An arginine on a strand of the target, a cystatin domain-containing protein from an unclassified Sphingomonas, sits among residues from both chains of an antibody Fv. The site around it spans a helix, strands and loops, mixing charged side chains with nonpolar patches. All structures and effects described here come from computation, with no experiment behind them.

Target sequence: MRLVLASVAATLMFATAAQAQDAPAPVVGGFSATEATPEVTKAAEFALGELKIPADQLDRVEDVEKQVVAGMNYRFTLVLKDGHKWKVQVWAKLDRSYELTHSEEVHAH

Starting Fv: VH: EVQLVESGGGLVQPGKSLKLSCEASGFTFSDYLMHWVRQAPGRGLESVAYIDFLGDFKKYADAVKGRFTVSRDNAKNLLFLQMNILKSEDTAMYYCARDAFLIDYWGQGTMVTVSS VL: DIQMTQSPSSLPASLGDRVTINCQASQDISKYLNWYQQKPGKAPKLLIYYANRLADGVPSRFSGSGSGRDSSFTISSLESEDIGSYYCQQDKTPPVTFGPGTKLEIK

Here is the predicted structure of the unmutated complex.
């Protein structure tokens, strides 16, 4: 019954590959916790701009993590002044451009 | 405490070689791109070379291409600049600087003087 | 490479003055513009990043503004420890490049 697994695996591989094509493979391990540094502030301001959220609506960032890739992946939670939250991931590329690679509004306040 | 300490500068004759080192401490060295930036006496700041997190991507100023090589040893927290075929216009203070998409800390520099 | 210019090249000023230094990029760099202070005989120190954000521990008399190709740096009330050279630097497009510097002198 490996034909059925191959078909399902191929479908999952295509979906996974399509999602992963915008972000580089990790170079060293997974994500690690870090502080909300000036470089994280720059990534957060980029993410707010992409989400069309005015920068003055940001209260703070939480749960900051980073991962070395071809560049740096930052993921963090944007906490807005009204209490809404967004989980985001930003790829800071080696050419110094940024890409918002994941965003998710957190439903539960 | 973040520290970057350059060494290996000195007086050398044109055409000779010199190797600079920068020792990093107080932070995760492999999380940073690294730069060599130089400043000729009385002049401004000039990017010389930079190197990515693992040393897979390197870039050089046109004035030093083919003569200078940047490298790093992440296990030892060391950044290097091999300078070959030195010219009088290479006379400068050489700084190392760390970069996580922002250059936020510089060493105190090491002086290289190229003179006959 | 993105070329950076600064004006003025030299700036004599009195204690307590408001001083402004201008910086121009050869192309649009958005807000990816930093300011460094270099006191005589010292390494450069980051003052302002992302056009207008203060680095940690930097006094509030320092500020920055601008976007696109034009940026400025201001000291609201000049103090004696502010003597030195000031450099703008773009970090939008590699290689990072610096302005030629502005020498601030107390007259």
């Amino acid at each position: 019954m490996r034909l059925v697994l191959a078909s399902v695996a191929a479908t999952l591989m295509f979906a996974t590959a399509a999602q992963a094509q915008d972000a580089p493979a990790p170079v060293v391990g997974g994500f690690s916790a870090t502080e909300a540094t000036p470089e994280v502030t720059k990534a957060a301001e980029f993410a707010l701009g992409e989400l069309k959220i005015p920068a003055d609506q940001l209260d703070r960032v939480e749960d900051v993590e980073k991962q070395v890739v071809a560049g740096m992946n930052y993921r963090f939670t944007l906490v807005l002044k009204d209490g809404h939250k967004w989980k985001v991931q930003v790829w800071a590329k080696l050419d110094r451009s940024y890409e918002l690679t994941h965003s998710e509004e957190v439903h539960a306040h | 405490e973040v520290q970057l300490v350059e060494s290996g500068g000195g007086l050398v004759q044109p055409g000779k070689s010199l190797k600079l080192s920068c020792e990093a401490s107080g932070f995760t060295f492999s999380d940073y791109l690294m730069h060599w930036v130089r400043q000729a006496p009385g002049r401004g700041l000039e990017s010389v070379a930079y190197i990515d997190f693992l040393g897979d991507f390197k870039k050089y100023a046109d004035a030093v291409k083919g003569r200078f090589t940047v490298s790093r040893d992440n296990a030892k927290n060391l950044l290097f600049l091999q300078m070959n075929i030195l010219k009088s216009e290479d006379t400068a203070m050489y700084y190392c600087a760390r970069d996580a998409f922002l250059i936020d800390y510089w060493g105190q520099g090491t002086m290289v003087t190229v003179s006959s | 490479d993105i070329q950076m210019t600064q004006s003025p090249s030299s700036l004599p000023a009195s204690l307590g003055d408001r001083v402004t230094i201008n910086c121009q990029a050869s192309q649009d760099i958005s807000k990816y513009l930093n300011w460094y202070q270099q006191k005589p005989g010292k390494a450069p120190k980051l003052l302002i990043y992302y056009a207008n954000r203060l680095a940690d521990g930097v006094p509030s008399r320092f500020s920055g503004s601008g976007s696109g190709r034009d940026s400025s740096f201001t000291i609201s009330s000049l103090e004696s420890e502010d003597i030195g050279s000031y450099y703008c630097q773009q970090d939008k497009t590699p290689p990072v490049t610096f302005g030629p510097g502005t020498k601030l002198e107390i007259k």

Numbering runs sequentially along each chain. Binder residues are marked heavy or light, and unmarked residues belong to the target.

The arginine, Arg96, starts out paired with heavy Asp99 and light Asp91. Heavy Phe101 lies against Gly71, Met72, Ala92 and Lys93, while light Tyr32, Tyr49 and Tyr50 surround Lys42 on the helix. Each mutant is built on, and compared with, the best design so far, called the working design.

## Heavy F53H

The binder bearing heavy F53H is predicted to engage the target more tightly than the starting design does. In CDR-H2, the phenylalanine touches Val68, Gly71, Met72 and Leu94. Histidine keeps the first two contacts and hydrogen-bonds to the Gly71 backbone. Heavy Asp52 and Phe57 now meet Leu94, and heavy Tyr50 bonds to Arg96, although light Asp91 loses its salt bridge there. A smaller, polar ring may suit the exposed backbone and let its neighbours settle closer. This mutant becomes the working design.

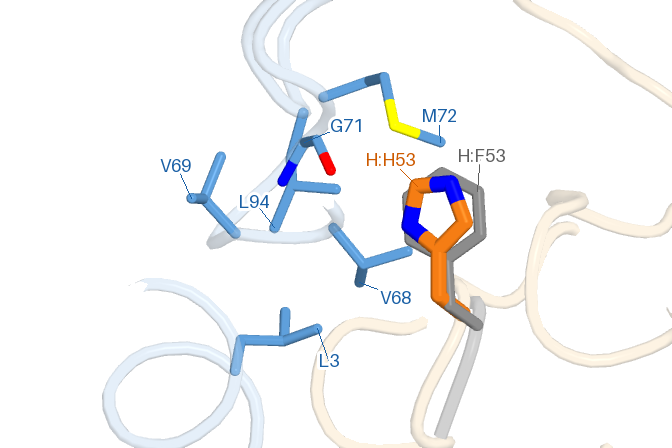
Heavy F53H near Val68, Gly71, Met72 and Leu94, with the old side chain gray, the new one orange and target residues blue. Only one of the repeated predictions is pictured each time, with dashes for its possible hydrogen bonds; the text goes by what most predictions agree on, which may be fewer bonds.

## Light R53H + K92R

Binding is modelled for light R53H + K92R, which neither helps nor hurts. In CDR-L2, histidine replaces the arginine's salt bridge to Glu45 with a hydrogen bond, and light Lys31 takes up the charge pairing. CDR-L3 position 92 only grazes Asp95 and Arg96 with either side chain. Heavy Tyr50 shifts its bond from Arg96 to the Leu94 backbone, and heavy Phe101 and light Asp91 each lose a contact. Gains and losses appear to cancel, and neither mutation is kept.

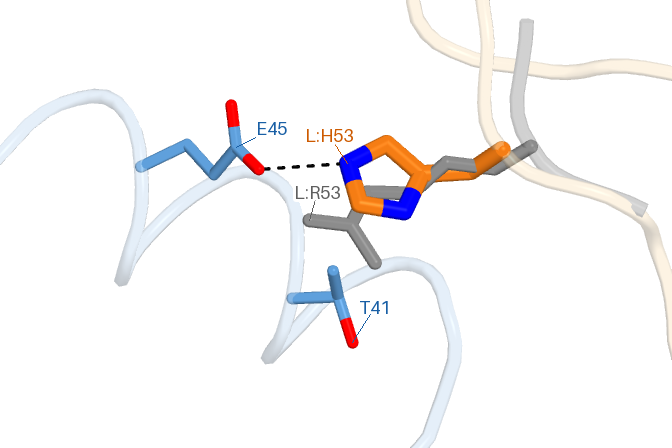
Light R53H beside Thr41 and Glu45.

## Heavy F57Y

For predicted binding, heavy F57Y is neutral. Either ring rests against Leu94 from CDR-H2, and the added hydroxyl finds no partner on the target. The ring seems to supply what this contact needs, and phenylalanine stays.

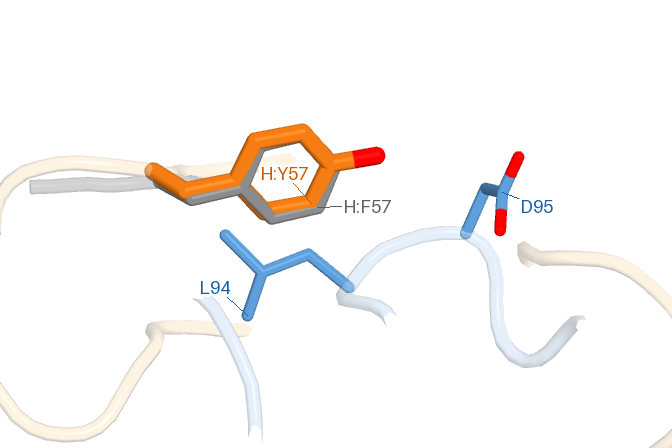
Heavy F57Y with Leu94 and Asp95.

## Heavy F101L + light Y49N

Predicted affinity for the heavy F101L + light Y49N mutant falls sharply. Heavy Phe101 in CDR-H3 ordinarily covers Gly71, Met72, Ala92 and Lys93 and makes backbone hydrogen bonds to Lys42 and Arg96, while framework light Tyr49 covers Pro38 and Lys42. The mutant cannot be placed reliably on the target, so its contacts are unknown. Losing two broad aromatic surfaces is a plausible cause, but their shares cannot be separated. Both rings are retained.

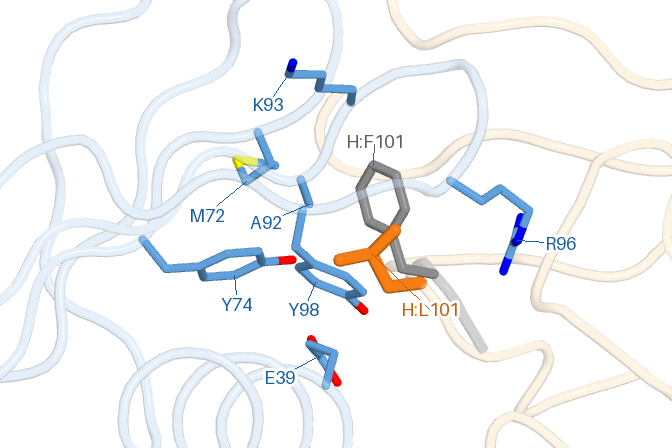
Heavy F101L, laid onto the earlier design's pose, among Met72, Tyr74, Ala92, Lys93, Arg96 and Tyr98.

## Heavy D31E

Heavy D31E yields a binder likely on par with the working design. The CDR-H1 aspartate forms a salt bridge with Lys66, which glutamate preserves while also reaching Val68. A flexible lysine can presumably accommodate either length of acid. Aspartate remains.

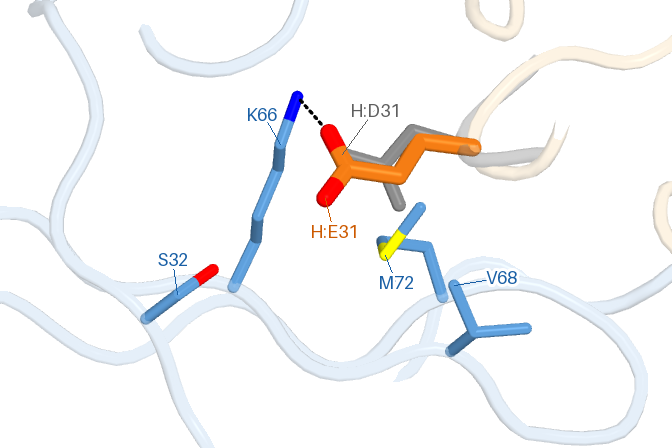
Heavy D31E near Lys66, Val68 and Met72.

## Light V96Y

Relative to the working design, light V96Y probably binds much worse. The CDR-L3 valine lies against Arg96. Tyrosine keeps that contact and adds a hydrogen bond, and heavy Phe101 also packs against the arginine, but light Asp91 loses its backbone bond to it. The contacts alone do not explain so large a drop; the bulky ring may crowd an already enclosed side chain. Valine is kept.

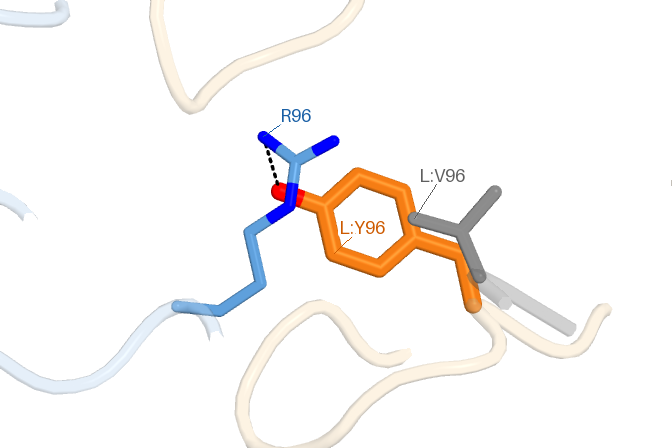
Light V96Y next to the target's Arg96.

## Light R53K

The binder bearing light R53K is expected to hold the target about as tightly as the working design does. Lysine preserves both the Thr41 contact and the Glu45 salt bridge, and also packs against that glutamate. Together with the earlier histidine mutant, this suggests that Glu45 accepts several kinds of hydrogen-bond donor. Arginine stays.

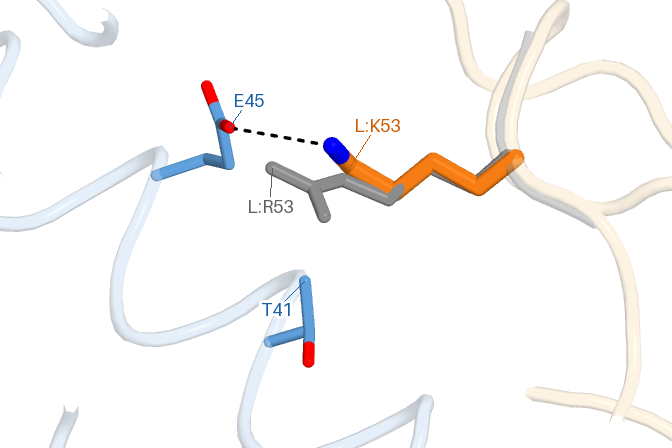
Light R53K facing Thr41 and Glu45.

## Heavy D52I

Modelled with heavy D52I, binding suffers. Isoleucine touches Leu94 as the CDR-H2 aspartate does, and heavy Asp31 gains a contact with Met72. However, heavy Phe57 leaves Leu94 and heavy Tyr50 loses its bond to Arg96. A nonpolar partner looks natural for leucine, yet the branched side chain may disturb the loop that presents these neighbours. The mutation is dropped.

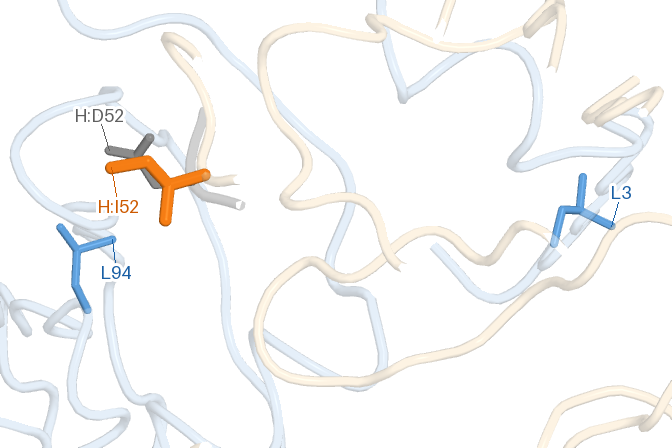
Heavy D52I with Leu3 and Leu94.

## Heavy L102Y

For binding as computed, heavy L102Y is strongly detrimental. The CDR-H3 leucine touches Pro38, and tyrosine extends to Glu39 as well. Heavy Asp104 is no longer close to the like charge of Glu39, and heavy Tyr50 gains a bond to the Leu94 backbone, but light Tyr49 comes off Lys42. These changes hardly account for the size of the loss, though the larger ring may wedge the helix away. Leucine remains.

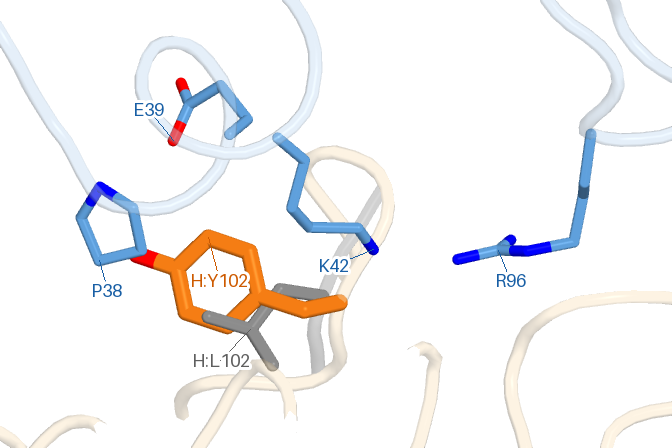
Heavy L102Y near Pro38, Glu39, Lys42 and Arg96, with the old binder laid onto the new pose.

## Light Y50F + V96G

Predicted affinity for the light Y50F + V96G mutant goes down. Phenylalanine preserves the CDR-L2 contacts with Lys42 and Glu45, whereas glycine gives up the valine's contact with Arg96. Light Asp91 loses its backbone bond to Arg96 and heavy Phe101 leaves Lys93, while heavy Tyr50 and Leu102 gain contacts with Leu94 and Glu39, respectively. A gap beside the arginine is a reasonable suspect, but the mutations are not tested apart. Neither is carried forward.

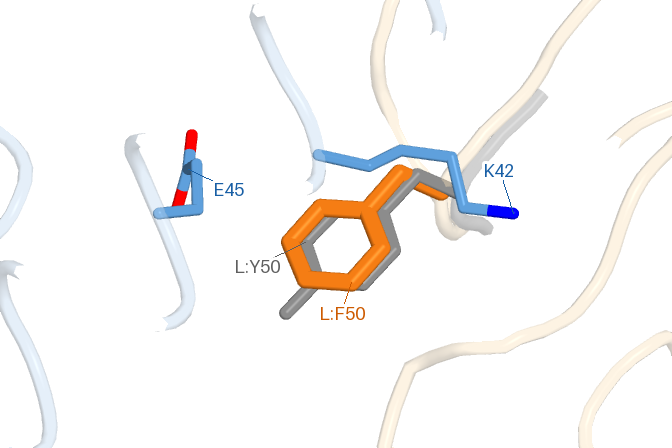
Light Y50F against Lys42 and Glu45.

## Light A55I + P94A

Light A55I + P94A gives a binder likely tighter than the working design. In CDR-L2, isoleucine just brushes Pro38, where alanine has no stable contact. In CDR-L3, the new alanine keeps the proline's packing against Asp95 and Arg96 and adds a hydrogen bond between its backbone and that of Asp95. Proline lacks an amide hydrogen, so replacing it may free a donor. Light Asp91 now packs against Arg96, and heavy Tyr50 bonds to the Leu94 backbone. The credit belongs to the pair, and both mutations join F53H in the working design.

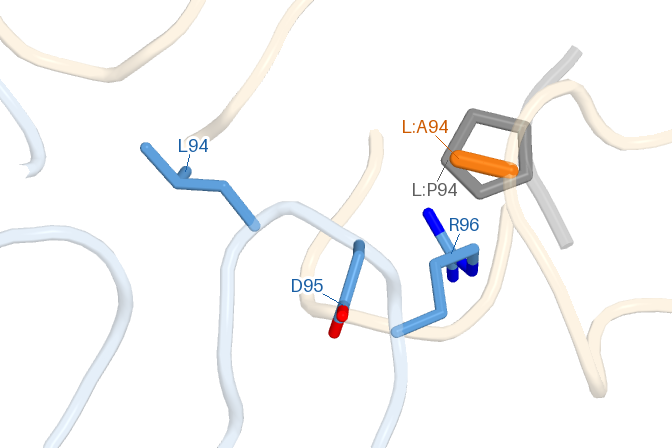
Light P94A alongside Leu94, Asp95 and Arg96.

## Heavy L54F + F57Y

Relative to this working design, heavy L54F + F57Y probably binds about the same. CDR-H2 position 54 trades leucine's contact with Val28 for phenylalanine's with Val68, and tyrosine at heavy 57 again rests on Leu94. One nonpolar contact seems as good as the other, and the pair is set aside.

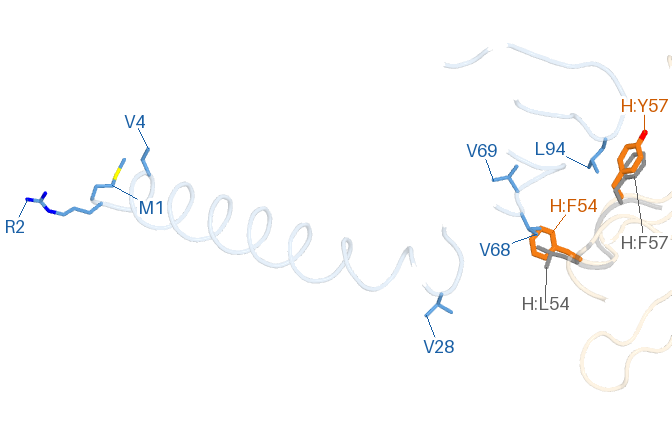
Heavy L54F + F57Y near Val28, Val68, Val69 and Leu94.

## Heavy D99E

The binder bearing heavy D99E is predicted to engage the target less tightly than the working design does. The CDR-H3 salt bridge to Arg96 survives, but the arginine loses its hydrogen bonds with heavy Tyr50 and the heavy Phe101 backbone, along with its packing against light Asp91. The extra methylene probably holds the arginine out of register with these partners. Aspartate is retained.

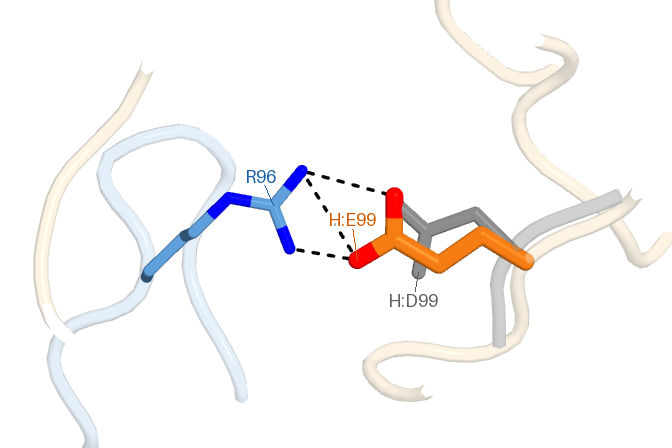
Heavy D99E paired with Arg96.

## Heavy D31E in the new background

Computed binding for heavy D31E, now alongside light A55I + P94A, is neither better nor worse. Glutamate maintains the Lys66 salt bridge without the aspartate's close packing, and light Asp91 stops packing against Arg96. Unlike heavy 99, this position seems indifferent to the length of its acid. The working design is unchanged.

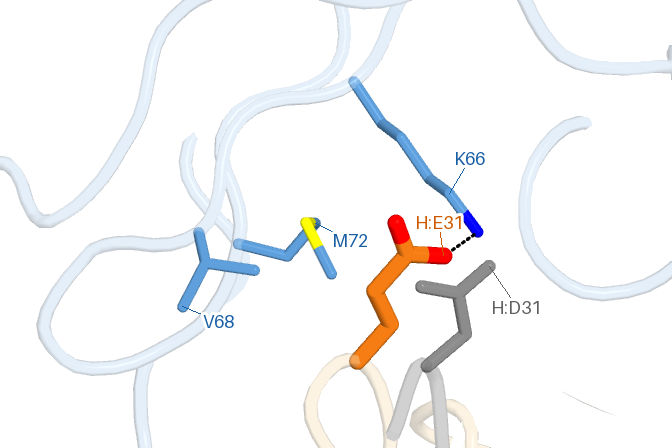
Heavy D31E with Lys66, Val68 and Met72.

## Heavy L54F + light R53K

For expected binding, heavy L54F + light R53K is neutral. The phenylalanine again meets Val68 where leucine meets Val28, and the lysine keeps the arginine's contacts with Thr41 and Glu45. Both positions appear tolerant of similar side chains, and neither mutation is adopted.

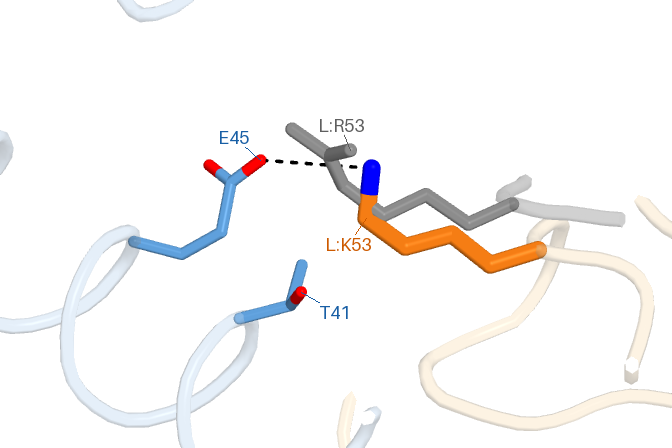
Light R53K at Thr41 and Glu45.

## Light Y49P

Predicted affinity for the light Y49P mutant drops. The framework tyrosine spans Pro38 and Lys42, but proline reaches only Pro38, and a new hydrogen bond from light Tyr50 to Glu45 does not compensate. The ring probably matters as a surface for the lysine's aliphatic chain, which also fits the asparagine double mutant, although proline may strain the backbone too. Tyrosine stays.

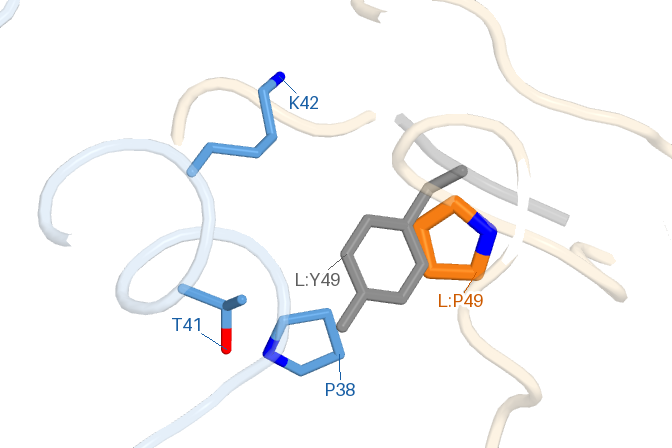
Light Y49P near Pro38, Thr41 and Lys42.

## What the target asks of a binder

The best design carries heavy F53H and light A55I + P94A. It is predicted to bind far better than the starting Fv, with a confidently modelled interface.

Final Fv: VH: EVQLVESGGGLVQPGKSLKLSCEASGFTFSDYLMHWVRQAPGRGLESVAYIDHLGDFKKYADAVKGRFTVSRDNAKNLLFLQMNILKSEDTAMYYCARDAFLIDYWGQGTMVTVSS VL: DIQMTQSPSSLPASLGDRVTINCQASQDISKYLNWYQQKPGKAPKLLIYYANRLIDGVPSRFSGSGSGRDSSFTISSLESEDIGSYYCQQDKTAPVTFGPGTKLEIK

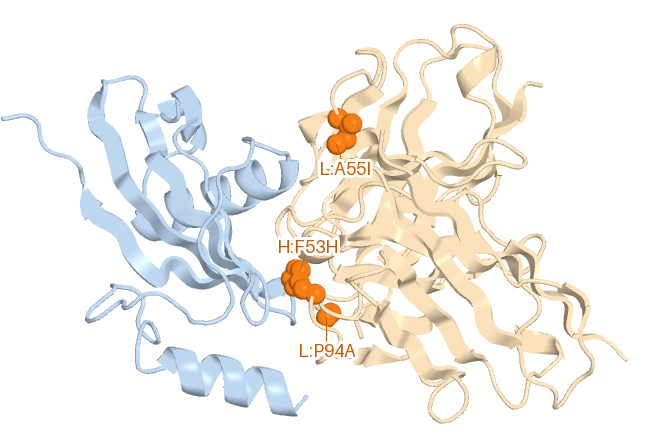
The final complex, with the target pale blue, the binder pale orange and side chains that differ from the start as orange spheres.

The predictions favor a close fit around Arg96: a short acid at heavy 99, a compact nonpolar side chain at light 96, and support from heavy Tyr50 and light Asp91. They favor keeping heavy Phe101 against Met72 and Ala92, though it is never mutated alone, and keeping aromatic cover for Lys42, notably light Tyr49.

Along the target's loops, the models prefer histidine at heavy 53, although its bond to Gly71 is absent from the final complex, with aspartate at heavy 52 and an aromatic ring at heavy 57 against Leu94. They also favor light Ala94, bonded to the Asp95 backbone, in company with light Ile55. Elsewhere there is latitude: either acid at heavy 31, arginine or lysine at light 53, and leucine or phenylalanine at heavy 54.

The changes to avoid are tyrosine at light 96 or heavy 102, glutamate at heavy 99, isoleucine at heavy 52, proline at light 49, and probably glycine at light 96. In these predictions, an added contact is no guarantee of tighter binding when the neighbouring residues lose theirs.